Side-chain chemistry of a nanobody against a plasmid killer protein

How does one binding surface suit charged, polar and oily groups at once? This site on the bacterial plasmid maintenance system killer protein mixes carboxylates and amides on helices with several nonpolar side chains on loops. Covering a polar group strips away its water, so a binder must offer replacement partners while also fitting the hydrocarbon nearby.

The target sequence: MIASFRDKGTEDLFDGRDSKQARKSCPSDLVRVARRKLDQLNQAVVLGDLRAPPGNRLEKLKGEREGQCSIRINDQWRMCFRWTESGAEDVEIVDNR

The starting binder, a nanobody (VHH): EVQLVESGGGLVQPGGSLTLSCAASGFTFPPKDMAWYRQAPGKKRELVAGIFRGGSTAYMDSVKGRFTISRDNAKNSVYLQMNSLRAEDTAVYYCATSDTDGGKRFQVWGQGTLVTVSS

Modelled complex:
Amino acid sequence: MIASFRDKGTEDLFDGRDSKQARKSCPSDLVRVARRKLDQLNQAVVLGDLRAPPGNRLEKLKGEREGQCSIRINDQWRMCFRWTESGAEDVEIVDNR
Amino acid sequence: EVQLVESGGGLVQPGGSLTLSCAASGFTFPPKDMAWYRQAPGKKRELVAGIFRGGSTAYMDSVKGRFTISRDNAKNSVYLQMNSLRAEDTAVYYCATSDTDGGKRFQVWGQGTLVTVSS
């Protein structure tokens, strides 16, 4: 379950609100894919559930994002979050080239 | 304000069944995602089952085929049918949902209901 979002734009995207904040958080051509990934994240029971599909490329992050995980949206964009006993926390969409 | 009240816990023999109920109040639309968690003494809390928008459900592996989550939107209630109970299912079971305050999402928890599976 998603317990929290890092920003309002990502929350609006998840809730299906086409707001200015949502458009800033996610390119319009990726909205459909990003919502699908958000639903997968929301329905995950354990972190390992996110290894399917393999295109998610579930990864533990390092450096400034140590303690976070990511799943892939495309070659440029990722969904970052912390995985806790409450589920996914501080969920955000990140431009990570 | 969202409030959650769990009920239906108790003492049951291995192989027995219980139905947990979670009554929600303080929200109107749309039905929220709801989940059951459990915590045994000295253990980390774990997600047992969730019911999500569109009616999708998810379960932890150890309860698949034994537990069923369901909801009745007219009663603002979520249920956990627990069958074929085992000693390792002994825990305090919590109902949870998400709420928003000032644009920030947070989880709301009930008080919990104790399930004891013992001979």

Residues are numbered sequentially along each chain, not by an antibody scheme. All structures and shifts in binding here come from computation, not measurement.

In the starting complex, the binder's Asp33 in CDR1 hydrogen bonds to target Asn42. In CDR2, Phe52 rests against target Met1, Asn42 and Gln43, while Arg53 engages target Phe14 and Asp39. In CDR3, Arg105 meets target Phe5, Glu11 and Asp15, and Gln107 meets target Ala3 and Ser86. Framework residues Tyr37, Arg45 and Leu47 reach target Ser86, Glu85 and Val45, respectively. Each step mutates the incumbent, meaning the best binder so far, and is judged against it.

We begin with Q107M in CDR3, and predicted affinity is much higher. Glutamine lies against target Ala3 and hydrogen bonds to the backbone and side chain of target Ser86. Methionine gives up those bonds but contacts both Met1 and Ala3 of the target. Burying a flexible, nonpolar chain here is probably worth more than hydrogen bonds that water can also supply. This variant becomes the incumbent.

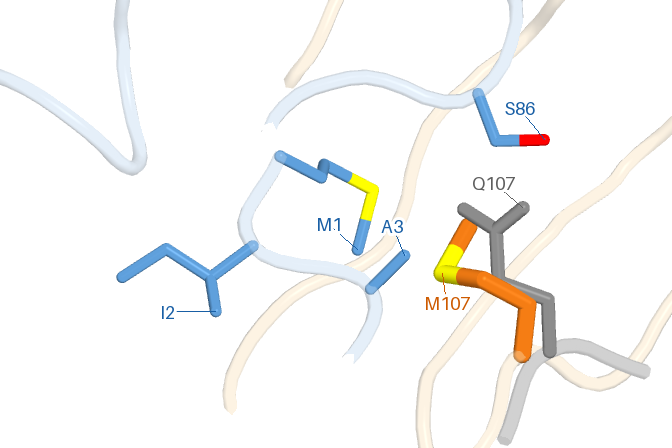
Q107M, with the old side chain gray, the new one orange, and target Met1, Ile2, Ala3 and Ser86 blue. In every panel, a dashed line is a polar contact in that particular model; the description keeps to bonds found in a majority of the models.

With F52T in CDR2, the nanobody is predicted to bind far more weakly. The incumbent's phenyl ring covers target Asn42 and Gln43, whereas the threonine variant cannot be placed reliably. A short, branched side chain presumably cannot replace that broad face.

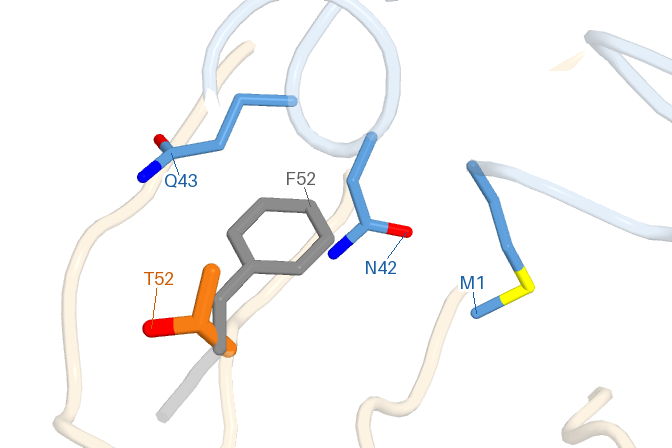
F52T beside target Met1, Asn42 and Gln43.

The next step, F52W, lowers predicted affinity. Tryptophan keeps the contacts with target Asn42 and Gln43 and adds a hydrogen bond to the Asn42 backbone. These contacts do not explain the loss, though the larger ring may fit less comfortably. An extra hydrogen bond need not be a net gain.

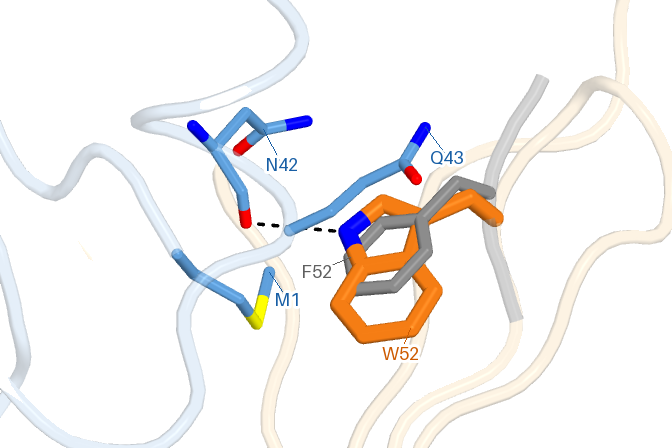
F52W with target Met1, Asn42 and Gln43.

Combining R53W and M107L makes the modelled interaction much weaker. Arg53 leans on target Phe14, hydrogen bonds to its backbone and forms a salt bridge with target Asp39, while tryptophan finds no lasting partner. Leu107 retains target Ala3 but loses Met1. New contacts from binder Ser56 to target Gln43 and from binder Arg105 to target Phe14 evidently do not compensate. Either mutation could be responsible.

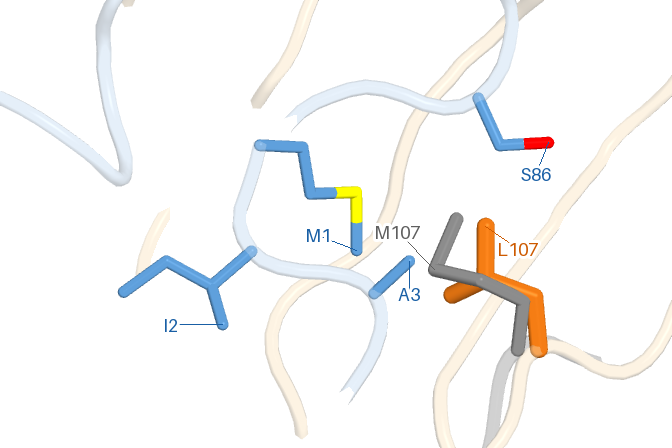
M107L near target Met1, Ile2, Ala3 and Ser86.

Y59V in CDR2, together with M107F, gives much lower predicted affinity. In the incumbent, Tyr59 only grazes target Val45, and Met107 sits against target Met1 and Ala3. The variant has no dependable docked arrangement. A rigid ring might crowd the space that methionine fills, but the loss of tyrosine could matter as much.

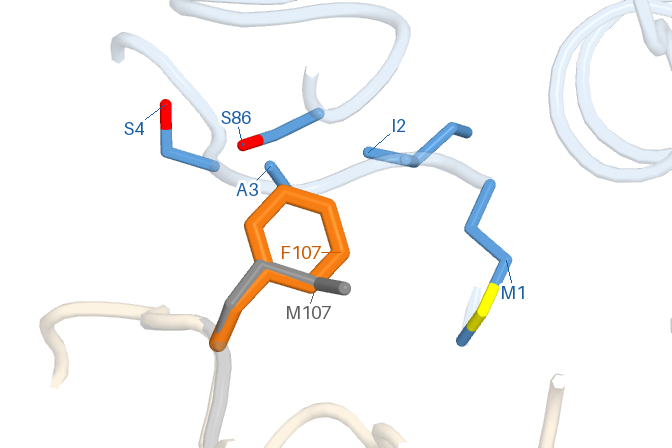
M107F, with the variant superimposed on the earlier design's pose, near target Met1, Ile2, Ala3, Ser4 and Ser86.

A nanobody carrying F52N and S56I, both in CDR2, is far less likely to bind, by the model. The ring over target Asn42 and Gln43 is gone, as is the serine that brushes Gln43, and no trustworthy complex emerges. The threonine result suggests that removing the ring could suffice, leaving isoleucine's role unknown.

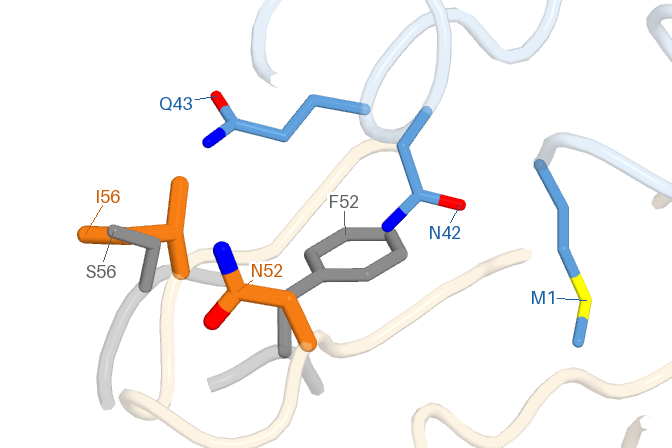
F52N and S56I beside target Met1, Asn42 and Gln43.

After A58G in CDR2, the modelled interaction gets weaker. Alanine lightly touches target Gln43 and Val45, and glycine keeps only the touch on Val45. The methyl group may fill a small gap, or it may restrain a backbone that glycine leaves more mobile.

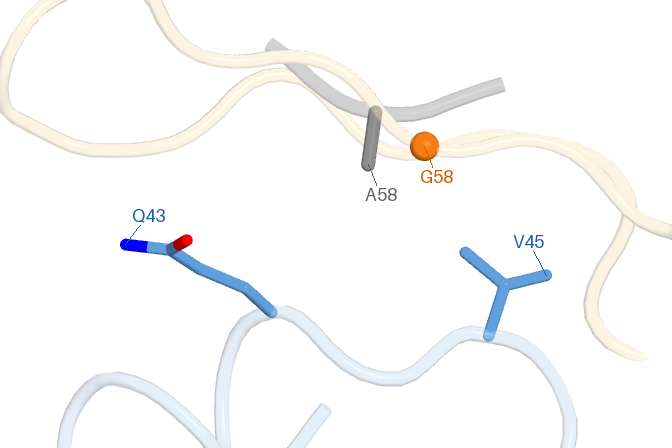
A58G with target Gln43 and Val45.

The following step pairs Y59L with A96P in CDR3, and predicted affinity falls sharply. Leucine skims target Val45 just as tyrosine does. Proline loses alanine's faint contact with target Met1, and binder Lys44 leaves target Glu85. Such modest changes hardly explain so large an effect. Proline, which restricts the backbone and lacks an amide hydrogen, may distort the base of CDR3, or Tyr59 may support the nanobody's own structure.

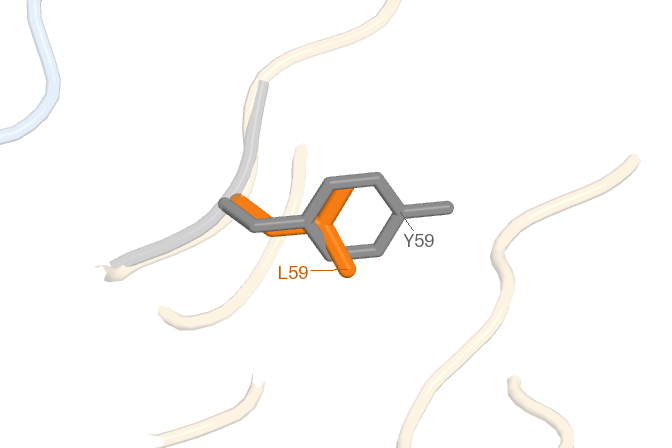
Y59L, with no target residue near enough to be drawn.

R53H is predicted to bind more weakly than the incumbent. Arginine's contacts with target Phe14 vanish, and its salt bridge to target Asp39 dwindles to a glancing touch. Histidine is shorter and mostly uncharged at neutral pH, so it probably lacks both the reach and the charge for this spot.

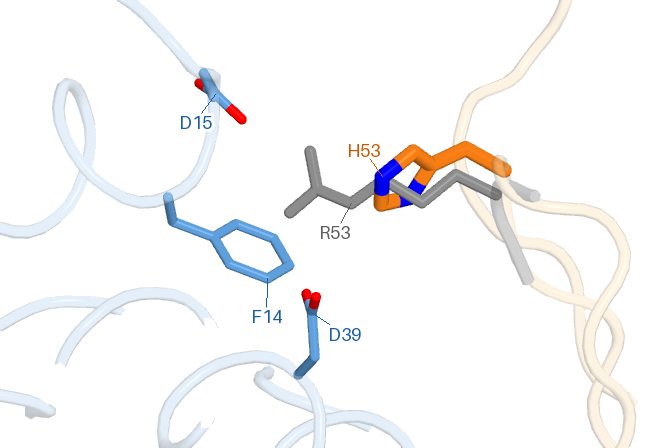
R53H near target Phe14, Asp15 and Asp39.

For R53I, predicted affinity is lower as well. Isoleucine holds neither Phe14 nor Asp39 of the target, although binder Ser56 gains a hydrogen bond to target Gln43. As with histidine and tryptophan, the likely shortcoming is the absence of a long chain ending in a charged hydrogen-bond donor.

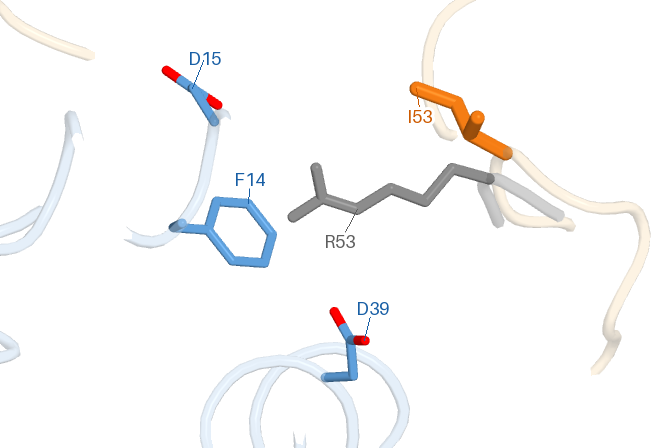
R53I near target Phe14, Asp15 and Asp39.

The mutation F52D greatly weakens the modelled interaction. Without the ring against target Asn42 and Gln43, the binder's placement becomes uncertain. Aspartate offers little nonpolar surface and is costly to take out of water, and both properties may count against it.

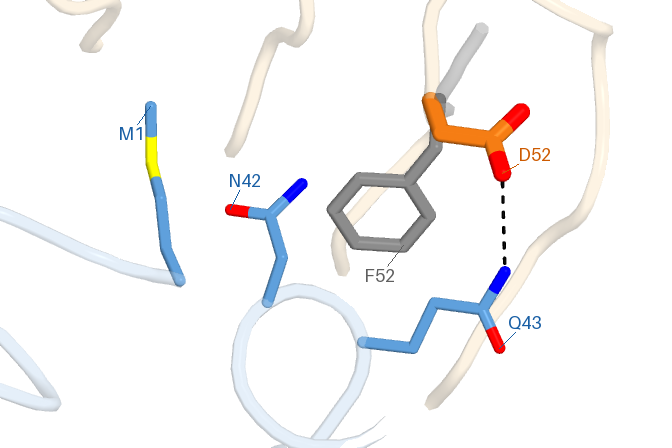
F52D beside target Met1, Asn42 and Gln43.

S56D in CDR2 and T97S in CDR3 together leave predicted affinity about the same. Where Ser56 scarcely reaches target Gln43, aspartate presses against it and forms a hydrogen bond. Ser97 keeps threonine's marginal contact with target Met1, and the backbone of binder Arg105 gains a hydrogen bond to target Glu11. The new bonds may merely repay the cost of shedding water. Neither mutation is kept.

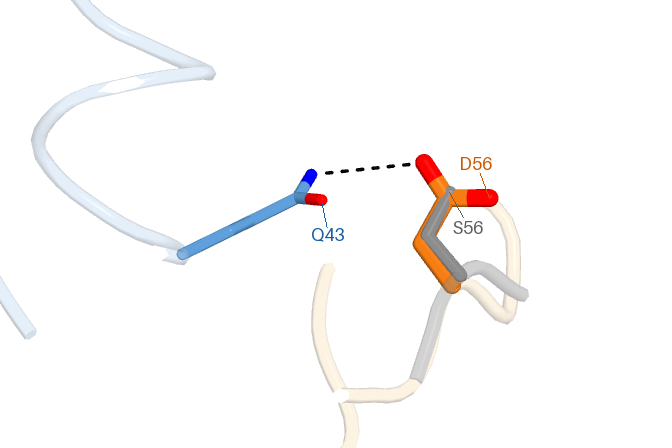
S56D next to target Gln43.

With D101I and F106V, both in CDR3, the nanobody is predicted to bind more tightly. The contacts at these positions do not show why: residue 101 has no persistent target partner before or after, and residue 106 only brushes target Ala3 in either form. Removing a negative charge might help at an acidic site, or the loop may settle differently, but neither mutation can be credited alone. Both join Q107M in the new incumbent.

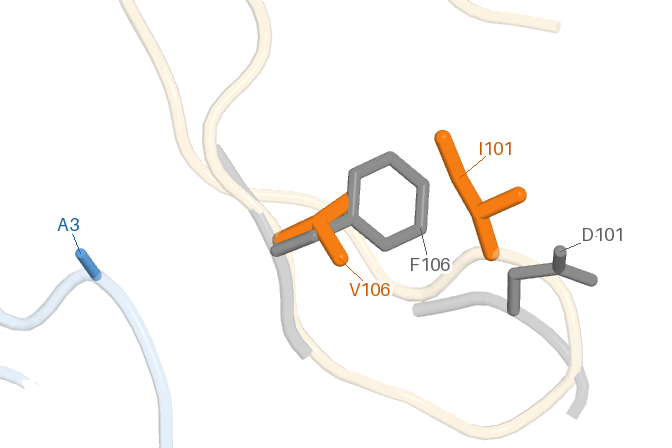
F106V and D101I, shown with target Ala3.

On this background, F52L gives much lower predicted affinity. Leucine stays against target Gln43 but loses Asn42. Being hydrophobic is apparently not enough, and a flat ring may match these planar amides better than a branched chain does.

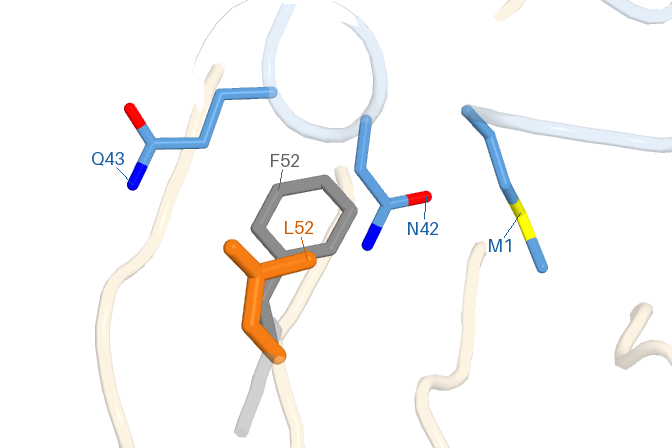
F52L with target Met1, Asn42 and Gln43.

By the model, F52Q makes binding far less likely. Glutamine keeps contact with target Gln43 and hydrogen bonds to the backbone of target Asp39, but it too lets go of target Asn42. A new polar link seems a poor exchange for the aromatic face.

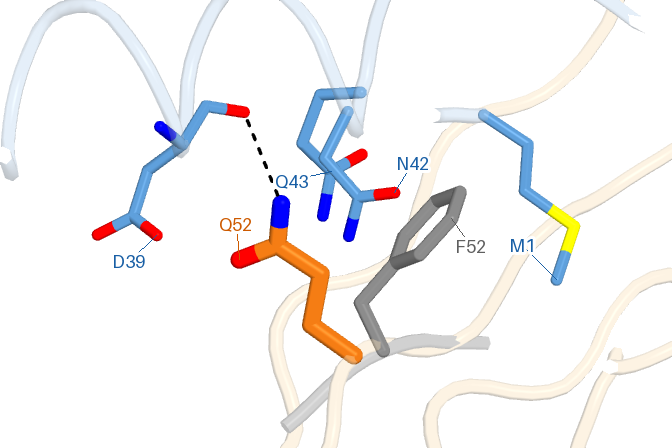
F52Q among target Met1, Asp39, Asn42 and Gln43.

A58G, applied now to the newer incumbent, again lowers predicted affinity. Glycine loses the light touch on target Gln43 and keeps that on Val45. Elsewhere, binder Phe52 gains target Met1, binder Ser56 hydrogen bonds to target Gln43, and binder Arg53 recovers a salt bridge to target Asp39 that this incumbent lacks. Meanwhile, binder Lys44 and Arg105 lose their packing against target Glu85 and Glu11, respectively. The same outcome on two backgrounds strengthens the case for the methyl group.

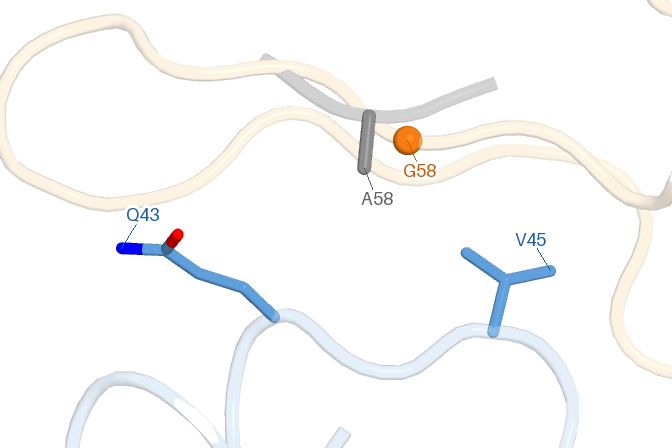
A58G beside target Gln43 and Val45.

When Y59L is paired with R105G, the modelled interaction gets much weaker. Arg105 lies along target Phe5 and Glu11 and forms salt bridges with target Glu11 and Asp15, whereas glycine merely grazes target Ala3 and Ser4. Binder Tyr37 also loses its packing against target Ser86, while Leu59 still skims target Val45. Losing the ion pairs is a plausible cause, but every variant that replaces Tyr59 fares badly, so that mutation may contribute.

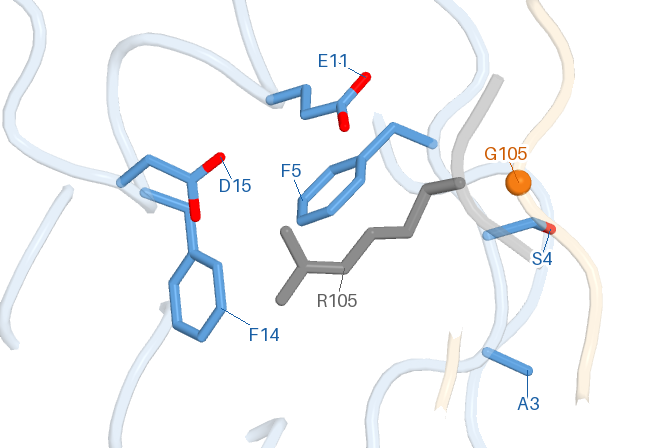
R105G with target Ala3, Ser4, Phe5, Glu11, Phe14 and Asp15.

K104R in CDR3 leaves predicted affinity essentially unchanged. Neither lysine nor arginine stays in contact with the target, and the charge is conserved, so the interface probably senses little difference. The incumbent stands.

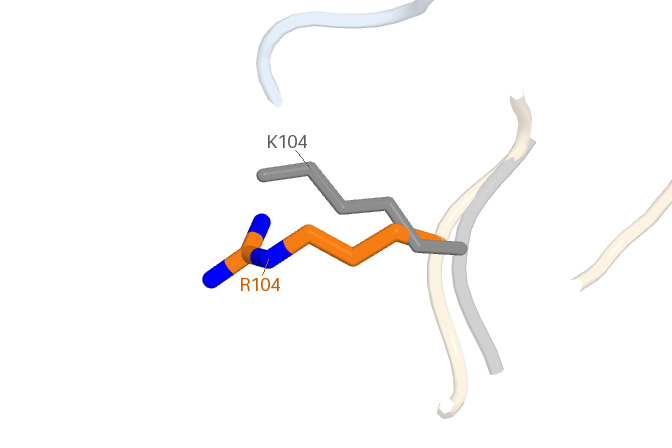
K104R, with no target residue close enough to appear.

The best design in the series therefore carries Q107M, D101I and F106V. It is predicted to bind far more tightly than the start, and its interface is modelled with confidence.

Its sequence: EVQLVESGGGLVQPGGSLTLSCAASGFTFPPKDMAWYRQAPGKKRELVAGIFRGGSTAYMDSVKGRFTISRDNAKNSVYLQMNSLRAEDTAVYYCATSDTIGGKRVMVWGQGTLVTVSS

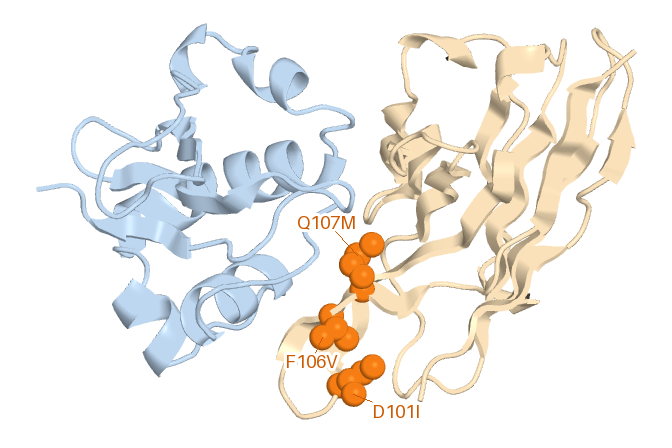
The whole final complex, with the target pale blue, the binder pale orange and the side chains that differ from the start as orange spheres.

What does this target want from a binder? The predictions favor methionine over glutamine at binder position 107, beside the target's nonpolar N-terminal residues. In the final complex it rests on target Ala3, while binder Ala35 covers target Met1. They favor phenylalanine at 52, across target Asn42 and Gln43, where tryptophan is worse and every nonaromatic replacement tried is far worse. They also favor arginine at 53, which holds target Phe14 even without the Asp39 salt bridge, and, less certainly, arginine at 105, opposite target Glu11 and Asp15.

Around these positions, the predictions prefer alanine to glycine at 58 and favor Ile101 with Val106 as a pair. Binder Asp33, Tyr37, Lys44, Leu47 and Thr100 also contact the target, though their importance is untested. Replacing Tyr59, or introducing Pro96, Leu107 or Phe107, calls for caution, although each appears only alongside another mutation. Above all, the predictions argue against trading a well-fitted ring or a long, charged side chain for something shorter, and against assuming that an added hydrogen bond will pay for the loss.